The binder covered a mostly helical surface of the terminase small subunit, where aromatic and aliphatic side chains, several of them methionines, lay beside a cluster of charged ones. The starting design was a 63-residue minibinder that met this surface with its first and third helices. All structures were computed models of target and binder together, and all binding outcomes were predictions drawn from them, not measurements.

Target sequence: MAKGRNKKLTTDPNARPEQREQTEKLKKVTENWTPLQKTPPSYMKGTLAATVWQRLIPILQETGVVKQADKATVECLCSAIQLYREAFENVQKNGIQREVWTTPILPTGETLDKEFTRYQKNPAVTTMDSAMKQIKTFSSDLGLTPASRASLMASVDSQDDDTPSLAEILNAKSGDF

Starting binder sequence: NKNMSYKSPLIIGFVVYDYLDAGKTKEAIAYLREQAEKYAEEGMINAAELLDALADMKEEELQ

Computed backbone of the complex, before any changes:
């Protein structure tokens, strides 16, 4: 089964020589392909995903292998980052658990006062975990190595006040509470 | 004075899934617990509880 090699890219200088050679061959084959558009897809307008797109463009351009044919993968990454942020914010607002209340009904059909029955896990915790997995998967598909991801966080932390950095978008609640 | 030893949630997510994708689930869990403790020490209790909840989820997946 030939999977993973078509979309798994690496610019990691510590990657094995055959993996680096595969990436360099892809760069040469695709160098004349249509560049990835700088403008977010129109359906993202006014959303966090559009902001993430704009912030990712210079980082993706450094790899040199992300082209317009990769647009759907970049869309998925931006959407996963938005989902991550929304799930994180939900948990910070609502907590990791929520109360479940029921209204007992007697065999006669009469209802009683509502009563607390249990705590239930906040679904946003699971959503956040799924988004974390998606972000890692799509970042790897686009050639972002662990070192590149760390550099991305460091390089985008200091930004203009009108255009939040990728780190600011993803981390605003954790550092400011 | 203050040691910036805790990591942002995005960095934590990448580290966790780097471990998980390598089959190092116990290491991912230990990392989540470590970061949760650091967040709690800094007074960020809700974030610490979230990281512990994620660790609990990964422990349940071991079964």

Each variant was made from the best design up to that point, called the parent sequence, and was compared with it. Mutations always refer to the binder.

The first variant combined Y17F and L50R. In helix 1, Y17 had hydrogen-bonded to target D129 and lain against M132, K133 and K136. In helix 3, L50 had sat among target F88, V91, V125 and M128. The variant was predicted to bind far worse, and the model could not place it reliably. Putting a charged arginine into a nonpolar patch was a plausible cause, although the loss of the tyrosine hydroxyl was not tested separately.

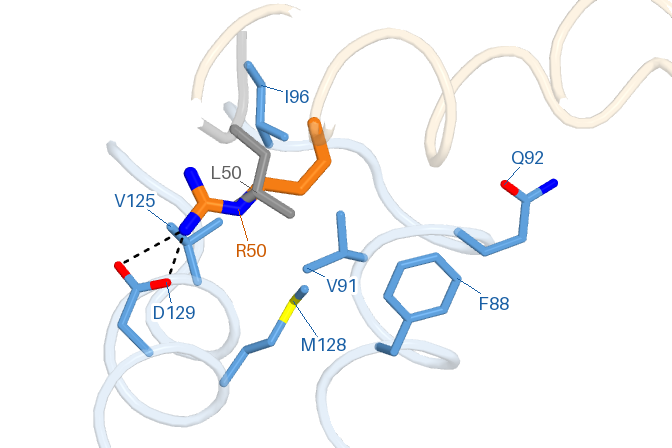
L50R is shown near target F88, V91, V125 and M128, with the old side chain in gray, the new one in orange and target residues in blue. These views use one predicted model apiece and draw its polar contacts as dashes; the discussion ignores those that don't recur across predictions.

Y6K and I11E came next. Y6, in a loop, had made no lasting contact, while I11 in helix 1 had rested on target M153. Computed binding went up, and this variant became the parent sequence. K6 also stayed clear of the target, and E11 still rested on M153. Binder L10 gained contact with target Y84, and binder E61 no longer sat close to the like-charged target D129. Swapping exposed hydrophobic groups for charged ones may have suited the binder's surface, but neither mutation could be credited alone.

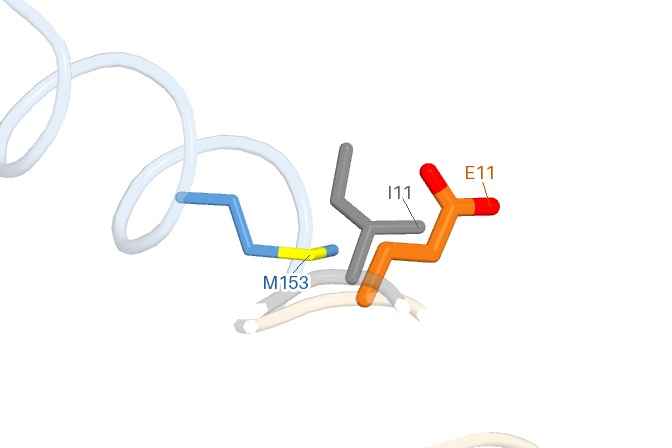
I11E is shown beside target M153.

K58M replaced a helix 3 lysine that had formed a salt bridge with target D129. The modelled interaction got much weaker. The methionine found no stable partner on the target. Since this was the only mutation, it suggested that the positive charge facing D129 mattered, and that a neutral chain of similar length could not stand in for it.

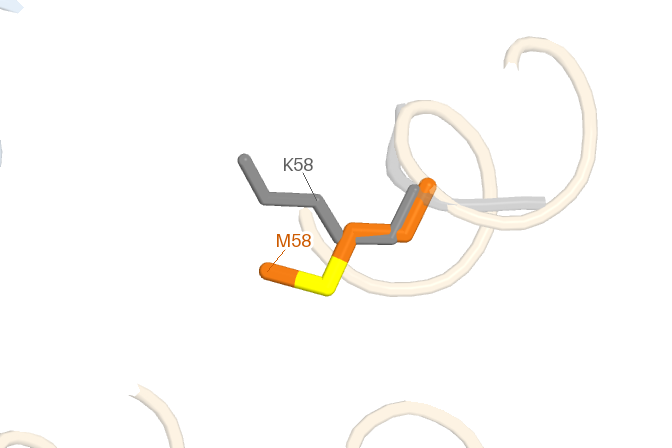
K58M is shown with the old binder laid onto the new pose, and no target residue is near enough to be drawn.

S8T added a methyl group to a loop serine that had only grazed target M153 and D157. It was predicted to be harmful. The threonine brushed target N171 instead, and binder L10 lost its contact with Y84. A branched side chain just ahead of helix 1 may have disturbed how that helix sat, though such light contacts explained little.

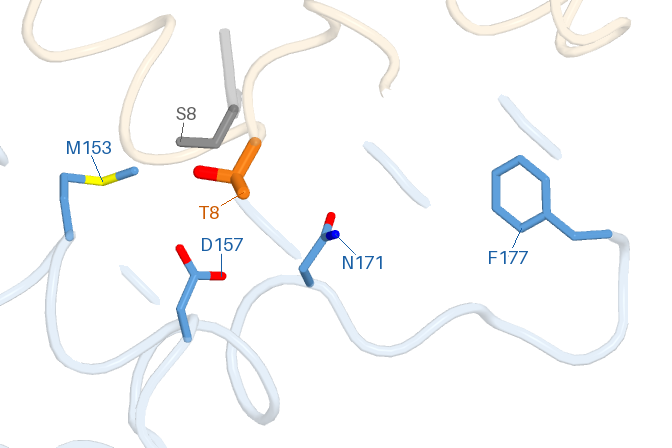
S8T is shown with target M153, D157, N171 and F177.

Another variant paired K6L, at the loop position that had no regular target contact, with L50V, at the leucine nestled among target F88, V91, V125 and M128. It was expected to be a much weaker binder. L6 remained unengaged, and V50 kept V91 and M128 but no longer reached F88 or V125. Binder N46 lost its hold on target Q92, and E61 again approached D129. Valine probably filled the patch less well, but the return of a hydrophobic residue at position 6 could also have contributed.

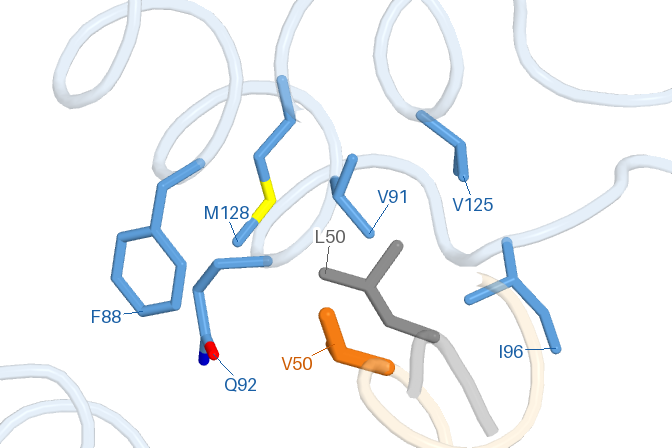
L50V is shown among target F88, V91, V125 and M128.

A47P and L54R both fell in helix 3. A47 had made a backbone hydrogen bond with target Q92, and L54 had lain against target D129 and M132. Computed binding went down sharply, and no dependable arrangement of the complex emerged. Proline lacks an amide hydrogen and can distort a helix, while arginine would have brought bulk and charge next to M132. Either might have been responsible.

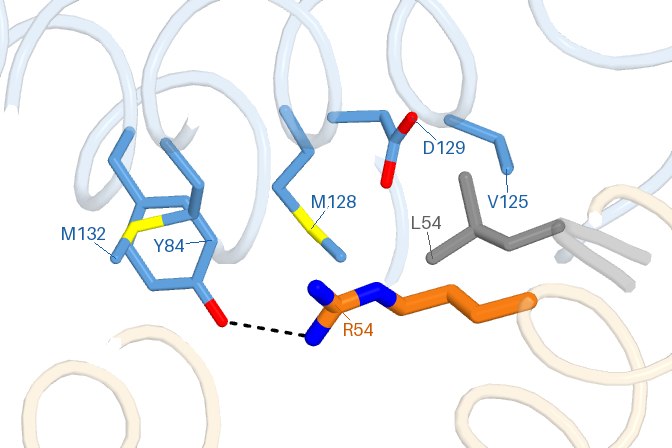
L54R is shown near target V125, M128, D129 and M132.

F14I and Y17D replaced aromatic residues of helix 1. F14 had spanned target I135, K136, S139, R149, L152 and M153, and Y17 had touched D129, M132, K133 and K136. The pair was predicted to be very harmful. The binder shifted, leaving I14 against A150 and M153 and D17 against K136 alone. Binder L10 traded target I135 for I81, while P9 and E11 lost their packing on Y84 and M153. Isoleucine probably could not cover the area that the phenyl ring had, though the aspartate's share was unknown.

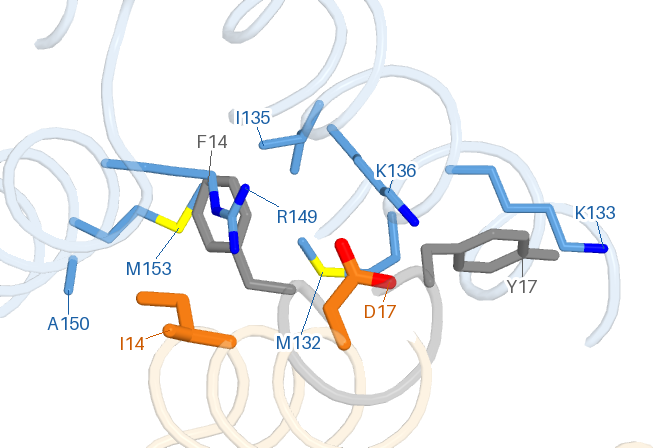
F14I and Y17D are shown with target M132, K133, I135, K136, R149, A150 and M153.

D21M changed a helix 1 aspartate that had been paired with target K136 in a salt bridge. This variant was predicted to bind much worse. The methionine lay along K133 and K136, and binder E61 moved close to D129. Nonpolar contact with the lysine side chains apparently did not make up for the lost charge pairing.

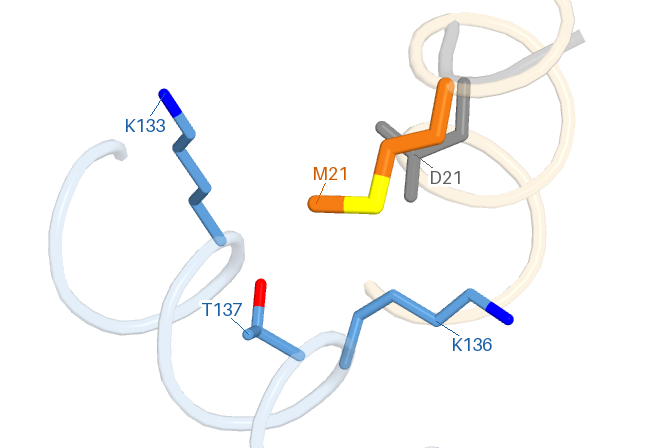
D21M is shown beside target K133, K136 and T137.

F14I was then combined with D18N. F14 had filled the area around target I135, L152 and M153, and its helix 1 neighbour D18 had formed salt bridges with target K136 and R149. The modelled interaction got far weaker. The binder again changed position, with I14 touching only I135 and N18 lying against K136 without a salt bridge. Binder E11 also left M153. Both variants carrying F14I had now shifted, which hinted that the ring helped seat helix 1, but neutralizing D18 offered an equally reasonable explanation for this loss.

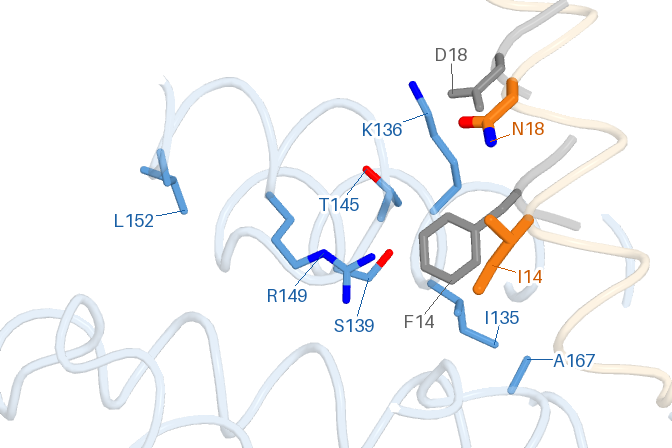
F14I and D18N are shown with target I135, K136, S139, R149 and L152.

S8D and D21E altered the serine at the fringe of target M153 and D157 and the aspartate paired with target K136. Computed binding dropped steeply. E21 kept the salt bridge, and binder A47 gained contact with F88, but D8 pressed against the negatively charged D157. Repulsion there was the likelier cause, although a cost from the longer glutamate could not be excluded.

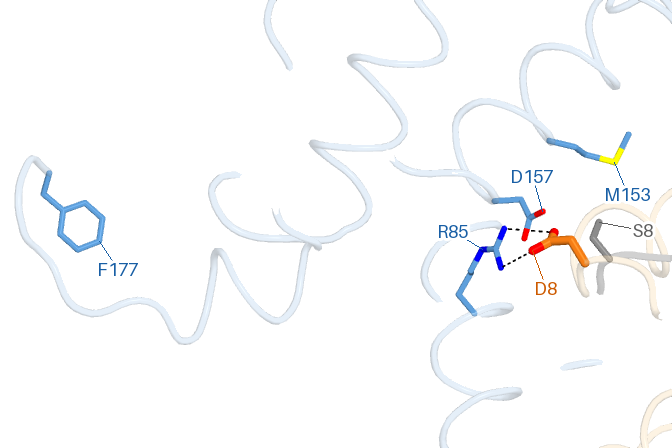
S8D is shown with target R85, M153, D157 and F177.

The next variant carried Y17K and A53I. Y17 had bonded to target D129 and lain beside M132, K133 and K136, while A53 in helix 3 had touched the target loop residue I96. It was expected to be a far weaker binder, and its placement on the target was uncertain. The lysine may have been repelled by K133 and K136, or the isoleucine may have been too bulky for the space beside I96.

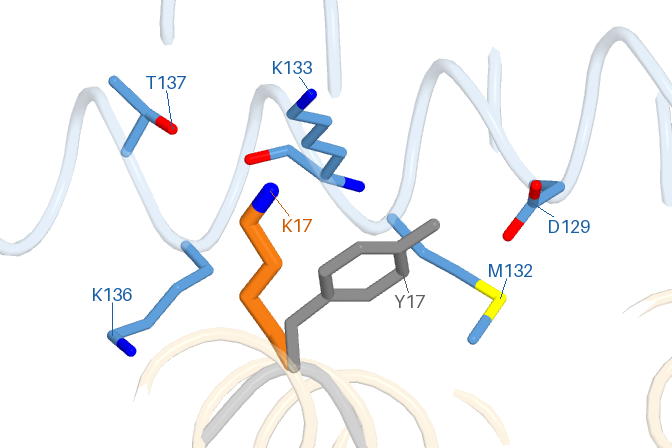
Y17K is shown near target D129, M132, K133 and K136, with the variant laid onto the earlier design's pose.

P9F and L50A changed residues that shared target F88. P9 in helix 1 had also touched Y84, and L50 had also touched V91, V125 and M128. The variant was predicted to bind worse. F9 kept Y84 and F88, made a backbone hydrogen bond to Y84 and reached M128, whereas A50 only skimmed V91, I96 and M128. Binder L10 and F14 lost Y84 and M153, respectively. The decline was smaller than in the variant with L50V, perhaps because the new ring partly replaced the missing packing, though the different accompanying mutations blurred that comparison.

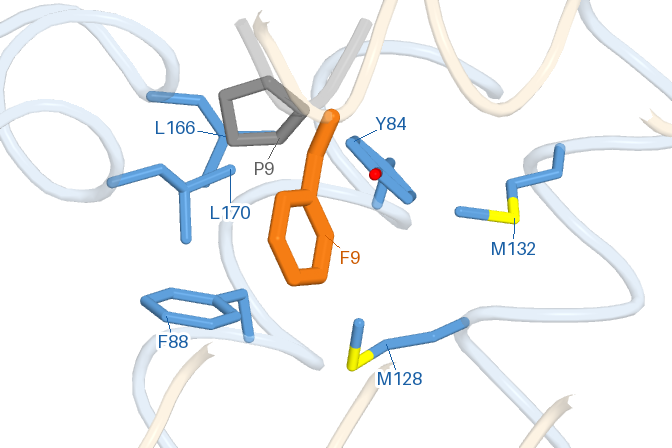
P9F is shown with target Y84, F88, M128 and M132.

L10F and N46Y introduced rings into both helices. L10 had sat among target Y84, I135 and M153, and N46 had lain against target Q92 and hydrogen-bonded to its backbone. Together they were predicted to be strongly harmful. F10 kept Y84 and M153 but exchanged I135 for D157, while Y46 left Q92 and touched L170. Binder P9 also lost Y84. A poorer fit at position 10 and the missing hydrogen bond at 46 were both possible reasons.

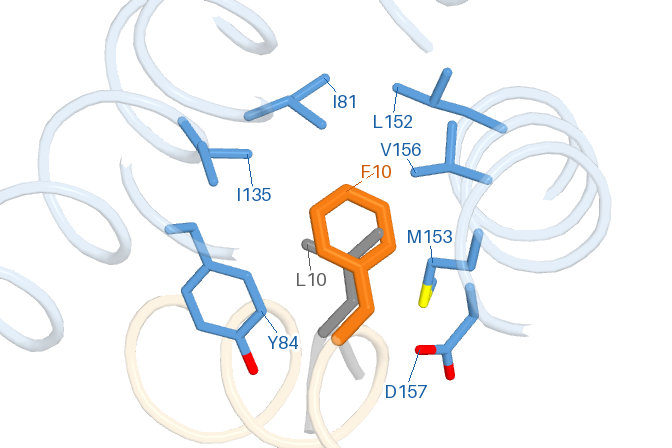
L10F is shown among target Y84, I135, M153 and D157.

L51Y placed a ring at a helix 3 position where leucine had made no consistent target contact. The modelled interaction got stronger, and the variant became the new parent sequence. Y51 packed against target F88, and binder A47 now touched F88 too. The longer aromatic side chain probably bridged a gap that leucine could not, extending the nonpolar interface while L50 stayed in place.

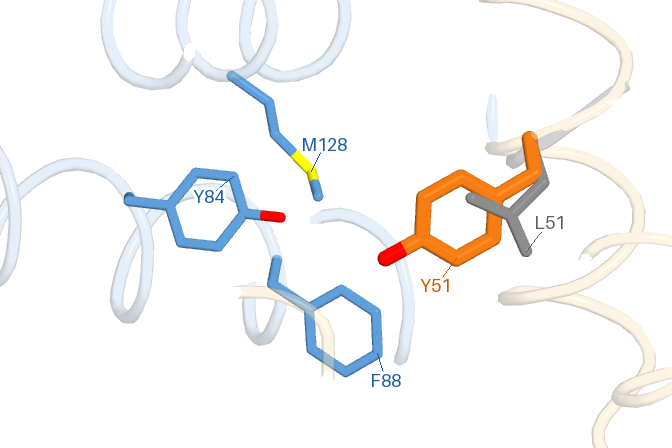
L51Y is shown with target Y84, F88 and M128.

L10V shortened the leucine lying among target Y84, I135 and M153. Computed binding went down. The binder moved, and V10 kept Y84 and met L170 but lost I135 and M153. Binder F14 lost M153 as well. Both valine and phenylalanine had now given up I135, suggesting that this spot suited the shape of leucine more than hydrophobic side chains in general.

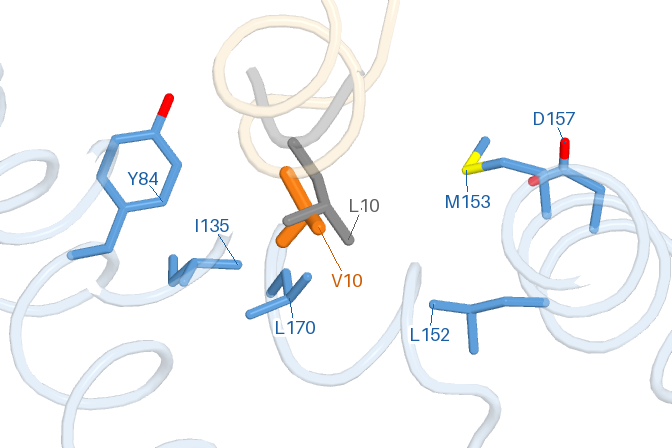
L10V is shown with target Y84, I135, M153 and L170.

Y17E was paired with E49Q. Y17 had hydrogen-bonded to target D129, packed along M132, K133 and K136, and made a backbone hydrogen bond with K136. E49 in helix 3 had rested on target I96. The pair was predicted to be harmless, leaving binding about the same, and the parent sequence was kept. Q49 still touched I96. E17 lay against K133 and K136 but was also near the like-charged D129. Target M132 lost contact with binder V16 and gained it with L10 and F14, while binder A47 left F88 and K58 came near K133. The nearby lysines and this repacking may have offset the loss of the ring. Tyrosine thus appeared dispensable here, so the earlier declines could not simply be blamed on its removal.

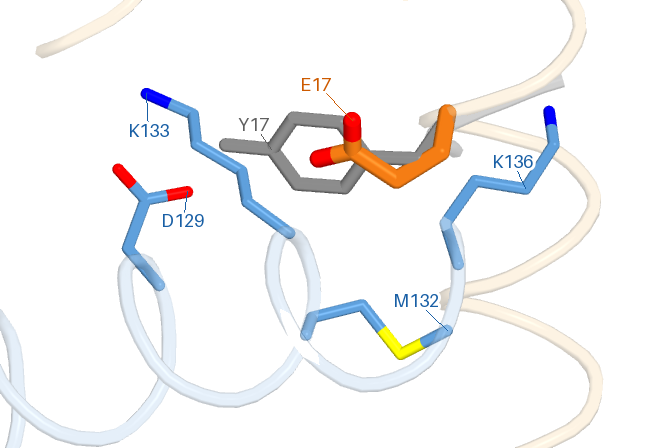
Y17E is shown with target D129, M132, K133 and K136.

The best design overall carried Y6K, I11E and L51Y. It was expected to be a stronger binder than the starting design, and its interface was modelled with confidence.

Final binder sequence: NKNMSKKSPLEIGFVVYDYLDAGKTKEAIAYLREQAEKYAEEGMINAAELYDALADMKEEELQ

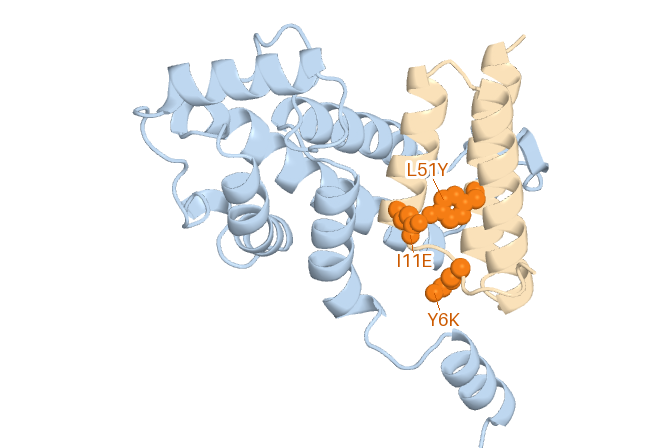
The whole final complex is shown with the target in pale blue, the binder in pale orange and the side chains that differ from the start as orange spheres.

The predictions favored a binder that covered the target's nonpolar patches with well-fitted side chains. Around target F88, V91, V125 and M128, that meant leucine at binder position 50 and tyrosine at 51, with P9 against Y84 and F88. Around target I135 and M153, it meant leucine at 10 and phenylalanine at 14. The charged cluster favored complementary partners: lysine at 58 for target D129, aspartate at 21 for K136, and probably aspartate at 18 for K136 and R149. The best design also kept a small serine at 8, hydrogen-bonded to target D157, and N46 and A47 against Q92. Positions 6 and 11 accepted charged residues, and 17 and 49 tolerated glutamate and glutamine together.

The evidence from single mutations argued most clearly against replacing the charges at 21 or 58 with methionine, shortening L10, or branching position 8. Less certainly, since these came in pairs, the predictions disfavored smaller residues at 14 or 50, arginine at 50 or 54, proline at 47, an acid facing target D157, and a lysine facing target K133 and K136.